Biochemist: The target is an IPT/TIG domain-containing protein from Acidobacteriota, and the binder is an antibody Fv, numbered sequentially along each chain.

Target: MRSSLMAALALAVGASSLACAQAPMPRMVAVEPAAGKVGDILTVTGENLEKTHVAELFLTDGKNDLKVPITEQGATTLKFRIPPNAKPGRFALMILTAGKDPKYIEQPVKVTVQSPEAKTEQPKPEQPKAEETKPPAAPTP

Starting design: VH: QVQLVQSGAEVKKPGASVKVSCKAFGYTFTLYKIHWVRQAPGQGLEWVGWINTAFGRTNYAQKFQGRVTMTRDTSISTAYMELSRLRSDDTAVYYCARRKIGRRYLDIWGQGTMVTVSS VL: DIQMTQSPSSVSASVGDRVTIACRASESVDNYLNWYQQRPGKAPQLLIYAASTLHSGVPSRFSGSGSGTDFTLTINSLQPEDFATYYCQQSYSSYLTFGGGTKLEIK

Predicted structure:
């Protein structure tokens, strides 16, 4: 039991020192809203998100890495805009850390980029009544 | 002194495989994708694919899917492209080029590796 | 895949001339269009990115313009070192594609 006392003191000091002395790790916890269209501003919550820790932010689907503009940035909150060239889909947030040894860190936070609504490039007839008004086809399979 | 240095020329028979290396100098390797681009003699540039050096993810042109494998070794800052089931129309200079993650251009190119496929 | 079409395939011009090279994409690539110069026996070098932004160290006689599907590279006072082949390349898609190239021959 005497060696456990020394081990307990060492663990307590070591755990506190490591937690305080280690590199400040950016961590994203949530994004709200979790979905948006091009041009929308989304808010990320987490820790160590200030610009001394997070240099750049990306939406990634594993093939495409799209840098997003950060519009507001603080230690526990960060806002970004969905840029014009974002395609609809589900993406992870990925950060580039700031400092002398920058790293990409994919965060466990997902964003859904939604399609634009009511995109009418040319006058196209809408046919929502075809599905509702096909009584002869529906009753006779 | 940022540069990409590729392995030497290769002569292969049809049906064989080739593995070309691309070693990075003077920059942080894991901040860039490595693209591979080939050029048949007297012809234009053809994109083969890329590897994300940070995560090892790859993306291949449709034409090469099933025949190309891209890998990397971050401990020696080196990317590799292996092309299998070689045929005579794979004869080309193969370039590696870097693209910073989040950017959309190839700013530094290797010197090229001539791969000749002949019986 | 997005097809990139360059024209002309070759051009002969004199030192001091203004040369234009066209590049057309089969669908919009926004401004994600790059230009590369390849001198004989050398690797390609980046000239212009994002349609119109000159890469570091590129002389101001080079300029790029366009957006969407139609793009132009212009050399405003051709120099002897500009003898090369020029390629456009779209980076809008995750599958990059190059134009067929334009060979510039100096008379």
């Amino acid at each position: 039991m005497r060696s456990s006392l020394m081990a307990a003191l060492a663990l307590a000091v070591g755990a506190s020192s490591l937690a305080c002395a280690q590199a400040p790790m950016p961590r994203m916890v949530a994004v709200e809203p979790a979905a948006g269209k091009v041009g929308d501003i989304l808010t990320v919550t987490g820790e160590n998100l200030e610009k001394t820790h997070v240099a750049e932010l990306f939406l990634t689907d594993g093939k495409n890495d799209l840098k997003v503009p950060i519009t507001e940035q603080g230690a526990t909150t960060l806002k970004f805009r969905i840029p014009p060239n974002a395609k609809p889909g589900r993406f992870a947030l990925m950060i580039l850390t700031a400092g002398k040894d920058p790293k990409y860190i994919e965060q466990p936070v997902k964003v859904t980029v939604q399609s634009p609504e009511a995109k009418t490039e040319q006058p196209k007839p809408e046919q929502p009544k075809a599905e509702e008004t096909k009584p002869p086809a529906a009753p006779t399979p | 002194q940022v540069q990409l240095v590729q392995s030497g020329a290769e002569v292969k028979k049809p049906g064989a495989s080739v593995k070309v290396s691309c070693k990075a100098f003077g920059y942080t390797f894991t901040l860039y994708k490595i693209h591979w681009v080939r050029q048949a003699p007297g012809q234009g540039l053809e994109w083969v694919g890329w590897i994300n050096t940070a995560f090892g993810r790859t993306n291949y042109a449709q034409k090469f899917q099933g025949r190309v494998t891209m890998t990397r070794d971050t401990s020696i800052s080196t990317a590799y492209m292996e092309l299998s089931r070689l045929r005579s129309d794979d004869t080309a200079v193969y370039y590696c080029a870097r693209r910073k993650i989040g950017r959309r251009y190839l700013d530094i190119w290797g010197q090229g590796t001539m791969v000749t496929v002949s019986s | 895949d997005i097809q990139m079409t360059q024209s002309p395939s070759s051009v002969s011009a004199s030192v001091g001339d203004r040369v234009t090279i066209a590049c057309r994409a089969s669908e919009s690539v926004d401004n994600y269009l790059n230009w590369y110069q390849q001198r004989p026996g050398k690797a390609p070098q980046l000239l212009i990115y994002a349609a119109s932004t000159l890469h570091s160290g590129v002389p101001s006689r080079f300029s790029g313009s366009g957006s969407g599907t139609d793009f132009t590279l212009t050399i405003n006072s051709l120099q002897p070192e500009d003898f090369a082949t020029y390629y456009c390349q779209q980076s809008y898609s995750s599958y990059l594609t190059f134009g067929g190239g334009t060979k510039l021959e100096i008379k």

Where do they meet?

Structural biologist: On a patch of strands and loops. The target offers a hydrophobic surface at Met94, Pro102 and Tyr104, a polar stretch from Gly62 to Asp65, and a loop bearing Asn85 and Lys87. All structures and outcomes here are computed, and no experiment supports the predicted binding. I call antibody residues heavy or light; the rest belong to the target.

Biochemist: What does light Y92D/S94D, in CDR-L3, do?

Structural biologist: The modelled interface improves, and this becomes the working design. Light Tyr92 rests against Lys87, whereas aspartate forms a salt bridge with it. Light Ser94 only grazes Asn64, while its replacement lies against Lys63. The pose shifts, and heavy Leu31 loses contact with Pro102. Acidic side chains plausibly suit these lysines, though neither mutation can take the credit alone.

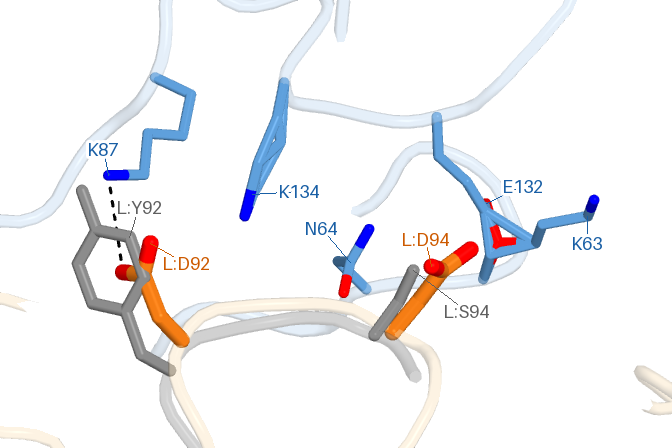
Light Y92D/S94D, with old side chains gray, new ones orange and target residues, including Lys63, Asn64 and Lys87, blue. These views use one predicted model apiece and draw its polar contacts as dashes; the description keeps to bonds found in a majority of the models.

Biochemist: And heavy R104H, in CDR-H3?

Structural biologist: Predicted binding is essentially unchanged, so the working design keeps arginine. It skims Leu66 and Asn85, and histidine makes no lasting contact, so there seems little to lose. Heavy Arg103 also comes near the like-charged Lys67.

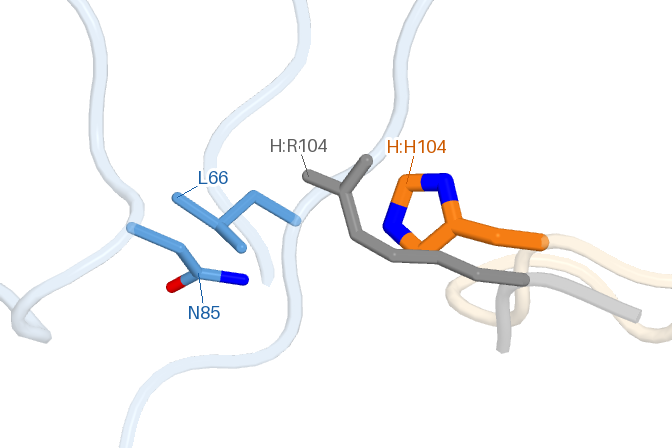
Heavy R104H with target Leu66 and Asn85.

Biochemist: What about heavy K33N, in CDR-H1?

Structural biologist: It is predicted to weaken binding severely. Heavy Lys33 donates a hydrogen bond to the Lys63 backbone and forms a salt bridge with Asp65. With asparagine, the antibody cannot be placed reliably. A shorter, neutral side chain probably cannot serve both partners.

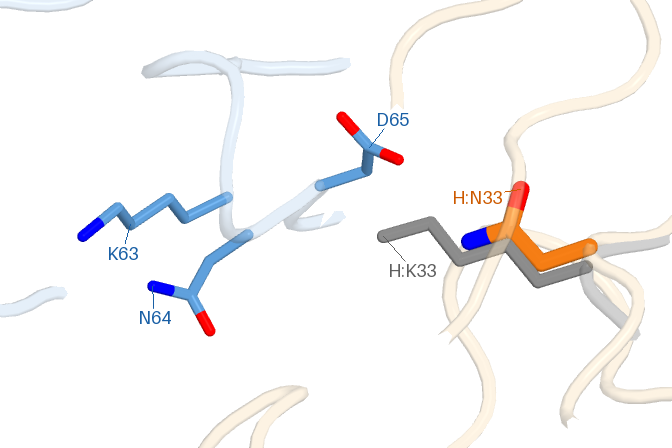
Heavy K33N with target Lys63, Asn64 and Asp65.

Biochemist: How does heavy G102M, in CDR-H3, fare?

Structural biologist: The modelled interface deteriorates sharply. Heavy Gly102 sits just within reach of Phe58 and Asp65, and the methionine design has no trustworthy pose. There may be no room for a side chain, or the loop may need a backbone shape that glycine allows.

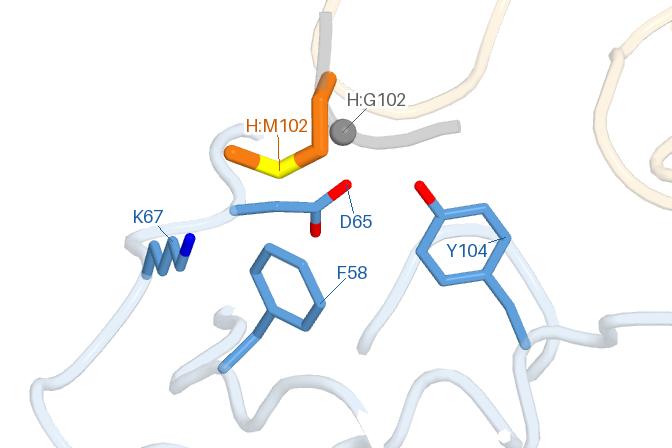
Heavy G102M with target Phe58, Asp65, Lys67 and Tyr104.

Biochemist: What happens with heavy R99Q, in the same loop?

Structural biologist: It is predicted to strengthen binding and joins the working design. Neither residue holds a steady contact with the target, but the pose shifts and light Asp94 gains a hydrogen bond to Asn64. The benefit looks indirect, perhaps from a resettled loop or less positive charge facing a site with several lysines.

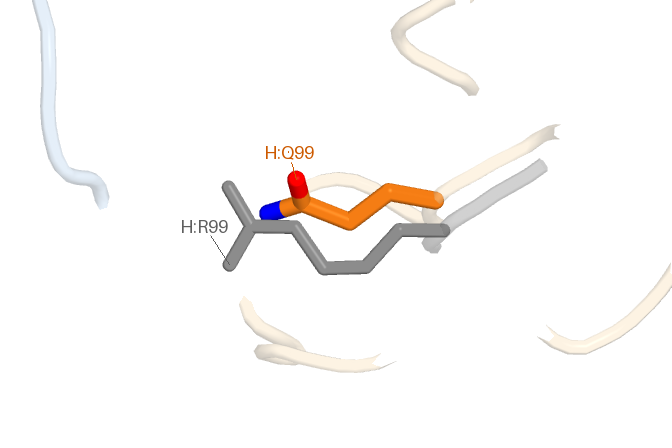
Heavy R99Q, with no target residue near enough to draw.

Biochemist: And heavy N59F/R104Y, spanning CDR-H2 and CDR-H3?

Structural biologist: That pair makes the modelled interface deteriorate greatly. Heavy Phe59 leans on Lys63, which asparagine only brushes, and heavy Tyr104 trades arginine's faint contact with Asn64 for one with Asp65. The pose moves, and light Asp94 loses its hydrogen bond to Asn64. That loss may outweigh the added packing, but the two mutations' effects cannot be separated.

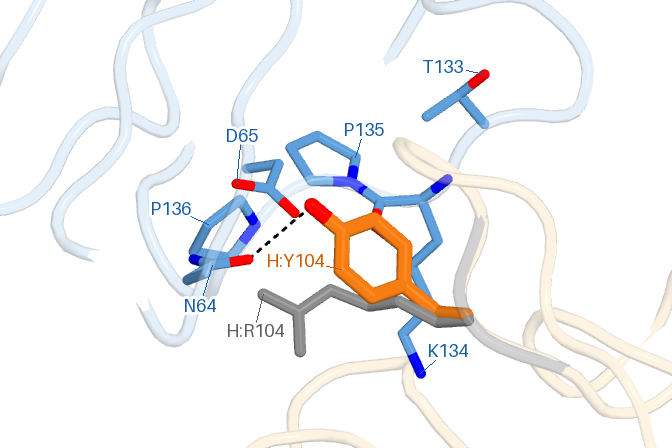
Heavy R104Y, with the old binder laid onto the new pose and target residues including Asn64 and Asp65.

Biochemist: What does heavy R57N, in CDR-H2, give?

Structural biologist: Much weaker predicted binding. In the working design, heavy Arg57 lies against Gly62; with asparagine, the pose is uncertain. Glycine leaves the target's backbone exposed, and asparagine may be too short to cover it.

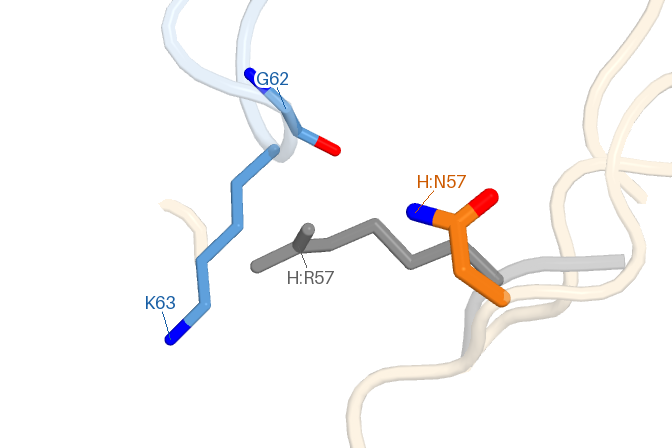
Heavy R57N laid onto the earlier design's pose, with target Gly62 and Lys63.

Biochemist: How about heavy K33E?

Structural biologist: The modelled interface deteriorates drastically, and no dependable pose emerges. Glutamate cannot donate lysine's hydrogen bond to the Lys63 backbone, and it would face Asp65 with a like charge. Together with the asparagine result, this suggests the position needs a positively charged donor.

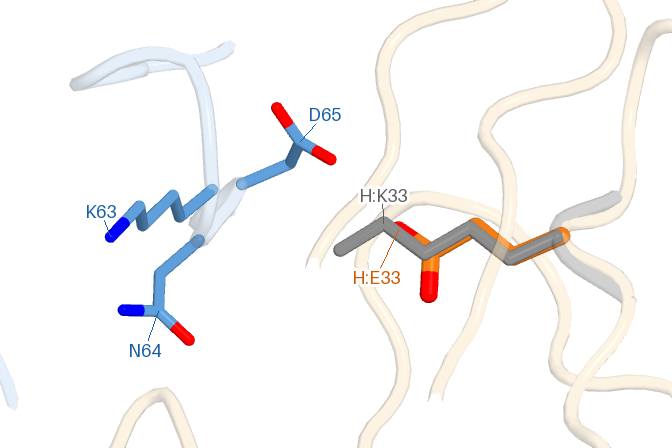
Heavy K33E laid onto the earlier design's pose, with target Lys63, Asn64 and Asp65.

Biochemist: What comes of heavy I101W/light D30K, in CDR-H3 and CDR-L1?

Structural biologist: Together they are predicted to weaken binding greatly. Heavy Ile101 nestles against Asp65 and Tyr104, while light Asp30 just reaches Lys87. The mutated antibody has no reliable placement. Tryptophan could crowd its neighbours and lysine could repel Lys87; either or both might be responsible.

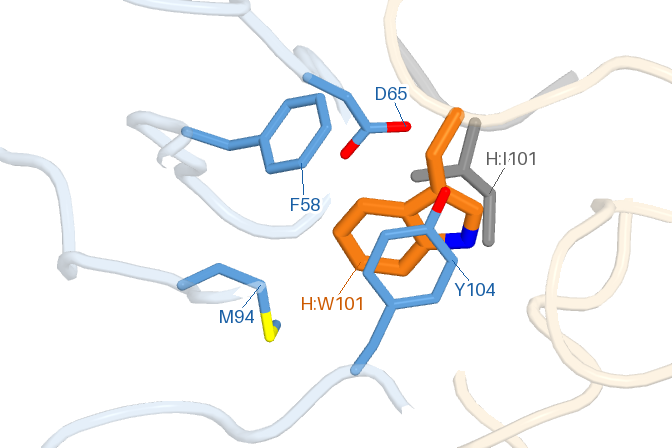
Heavy I101W with target Phe58, Asp65, Met94 and Tyr104.

Biochemist: And heavy I101R by itself?

Structural biologist: The modelled interface deteriorates markedly. Arginine keeps isoleucine's contacts with Asp65 and Tyr104, reaches Met94, and makes a salt bridge to Asp65 and a backbone hydrogen bond to Tyr104. But the pose shifts, and heavy Phe55 comes away from both Met94 and Tyr104. I infer that the new contacts cannot repay the loss of that hydrophobic packing.

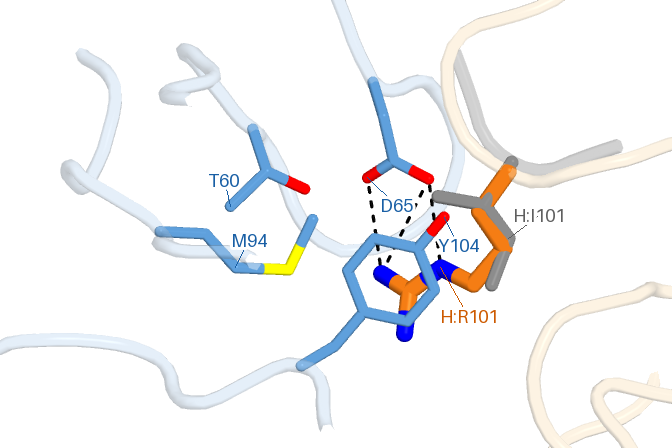
Heavy I101R with target Thr60, Asp65, Met94 and Tyr104.

Biochemist: What is the effect of heavy R57Y?

Structural biologist: Binding is predicted to weaken substantially. Arginine's contact with Gly62 gives way to a pose too uncertain to interpret. Tyrosine is large, so bulk alone seems insufficient; arginine's flexibility or charge may matter.

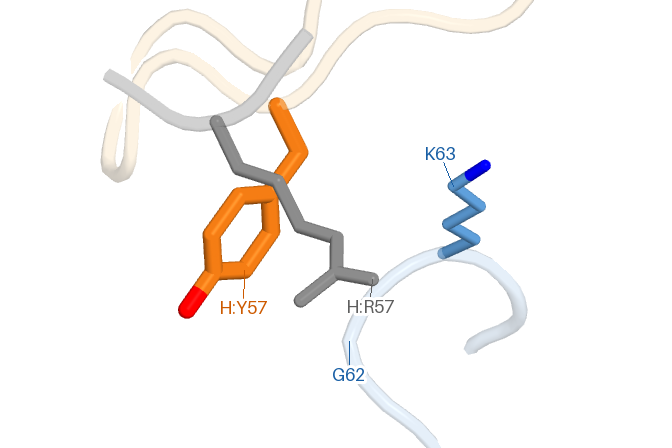
Heavy R57Y with target Gly62 and Lys63.

Biochemist: And heavy F55Y, also in CDR-H2?

Structural biologist: The modelled interface deteriorates steeply. Heavy Phe55 sits against Met94 and Tyr104, and with tyrosine the complex has no convincing arrangement. The only addition is a hydroxyl, which may clash or be costly to bury against that hydrophobic surface.

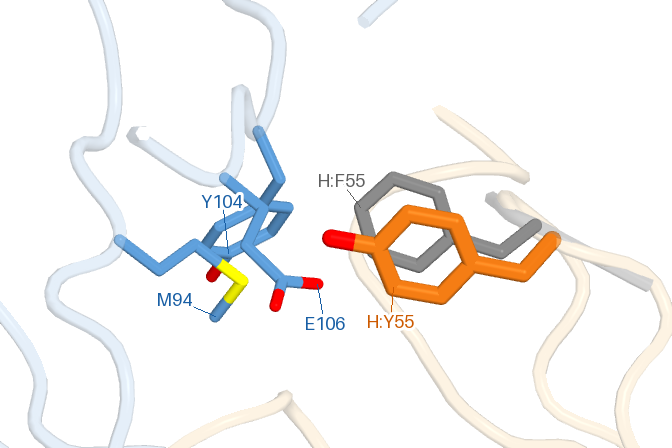
Heavy F55Y with target Met94, Tyr104 and Glu106.

Biochemist: What about heavy N52F/R57Y, both in that loop?

Structural biologist: This is predicted to weaken binding by a wide margin. Beforehand, heavy Asn52 grazes Asp65 and heavy Arg57 covers Gly62; afterwards, the placement is unresolved. Heavy R57Y is already damaging alone, so this says little about the phenylalanine.

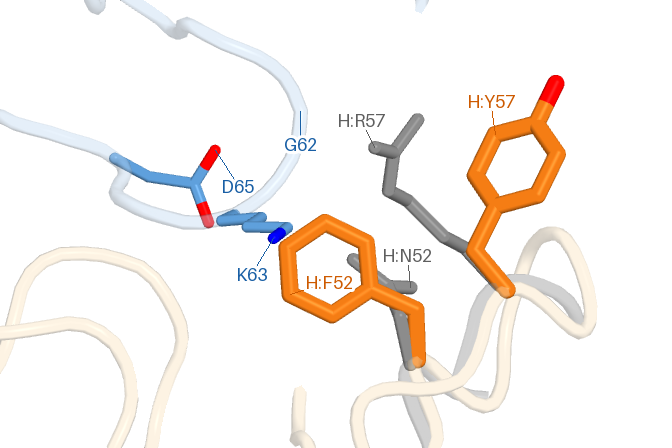
Heavy N52F/R57Y laid onto the earlier design's pose, with target Gly62, Lys63 and Asp65.

Biochemist: How does heavy R103E, in CDR-H3, turn out?

Structural biologist: The modelled interface improves, and the working design takes the mutation. Neither side chain contacts the target persistently, but the pose adjusts and heavy Asn59 settles against Lys63. Heavy Arg103 lies near Lys67 in the starting design, so reversing its charge may help at a distance, although no direct contact shows this.

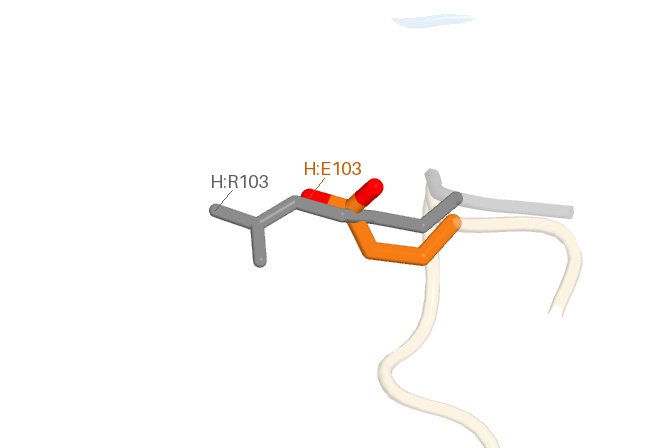
Heavy R103E, with no target residue near enough to draw.

Biochemist: What does heavy R57Y/light D94R do from there?

Structural biologist: It is predicted to weaken binding profoundly. In the working design, heavy Arg57 rests on Gly62 and hydrogen bonds to its backbone. Light Asp94 lies along Lys63, forms a salt bridge with it and hydrogen bonds to Asn64. The double mutation leaves no credible pose. Light Arg94 would probably repel Lys63, but its share of the loss is not isolated.

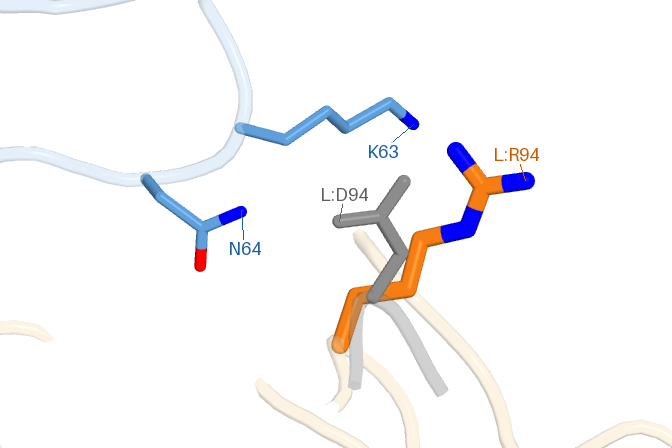
Light D94R with target Lys63 and Asn64.

Biochemist: And heavy R57Y alone, on this working design?

Structural biologist: Again the modelled interface deteriorates badly. This time there is an interpretable pose, in which tyrosine scarcely reaches Gly62 and lacks arginine's hydrogen bond. Light Tyr32 gains packing against Asn85, and light Asp92 a backbone hydrogen bond to Lys87, but these apparently cannot replace the hold on Gly62.

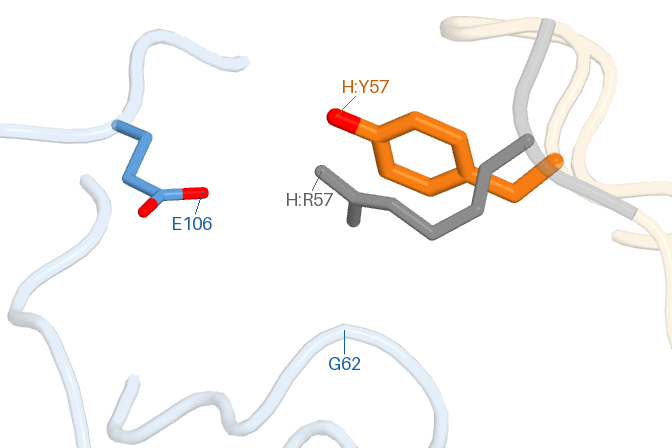
Heavy R57Y with target Gly62 and Glu106.

Biochemist: What about heavy R104H/light D92M?

Structural biologist: Predicted binding is far weaker. Heavy position 104 swaps a marginal contact with Asn64 for one with Asp65. Light Met92 lies against Lys87 but cannot form aspartate's salt bridge. Since heavy R104H is about neutral in an earlier design, the lost bridge is the likelier cause, though the backgrounds differ.

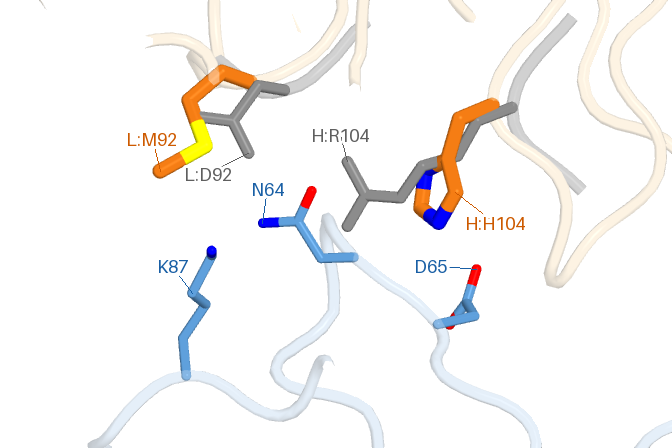
Heavy R104H/light D92M with target Asn64, Asp65 and Lys87.

Biochemist: Which design is best overall?

Structural biologist: The one carrying light Y92D/S94D and heavy R99Q/R103E. Its interface is confidently modelled, and it is predicted to bind far better than the starting design.

Final design: VH: QVQLVQSGAEVKKPGASVKVSCKAFGYTFTLYKIHWVRQAPGQGLEWVGWINTAFGRTNYAQKFQGRVTMTRDTSISTAYMELSRLRSDDTAVYYCARQKIGERYLDIWGQGTMVTVSS VL: DIQMTQSPSSVSASVGDRVTIACRASESVDNYLNWYQQRPGKAPQLLIYAASTLHSGVPSRFSGSGSGTDFTLTINSLQPEDFATYYCQQSDSDYLTFGGGTKLEIK

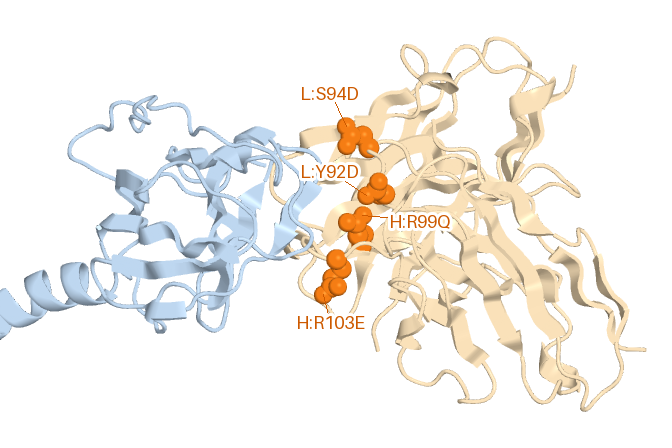
The whole final complex, with the target pale blue, the binder pale orange and side chains that differ from the start as orange spheres.

Biochemist: So what does this target want from a binder?

Structural biologist: The predictions favor hydrophobic side chains around Tyr104: heavy Leu31, which also meets Pro102, heavy Phe55, which also meets Met94, and heavy Ile101. They favor long, positive hydrogen-bond donors at heavy Lys33, for Asp65 and the Lys63 backbone, and at heavy Arg57, for the Gly62 backbone. The target's lysines are best met by acids, light Asp92 at Lys87 and light Asp94 at Lys63. Heavy Trp50 and heavy Asn59 also flank Lys63, and light Tyr32 hydrogen bonds to Asn85. Away from direct contact, glutamine at heavy 99 and glutamate at heavy 103 are preferred to arginine.

The predictions argue against replacing heavy Lys33 or heavy Arg57, adding a hydroxyl to heavy Phe55, and enlarging heavy Ile101 or heavy Gly102. Less directly, they warn against giving up the CDR-L3 aspartates. Extra contacts at one position are not favored when they come at the expense of established ones nearby.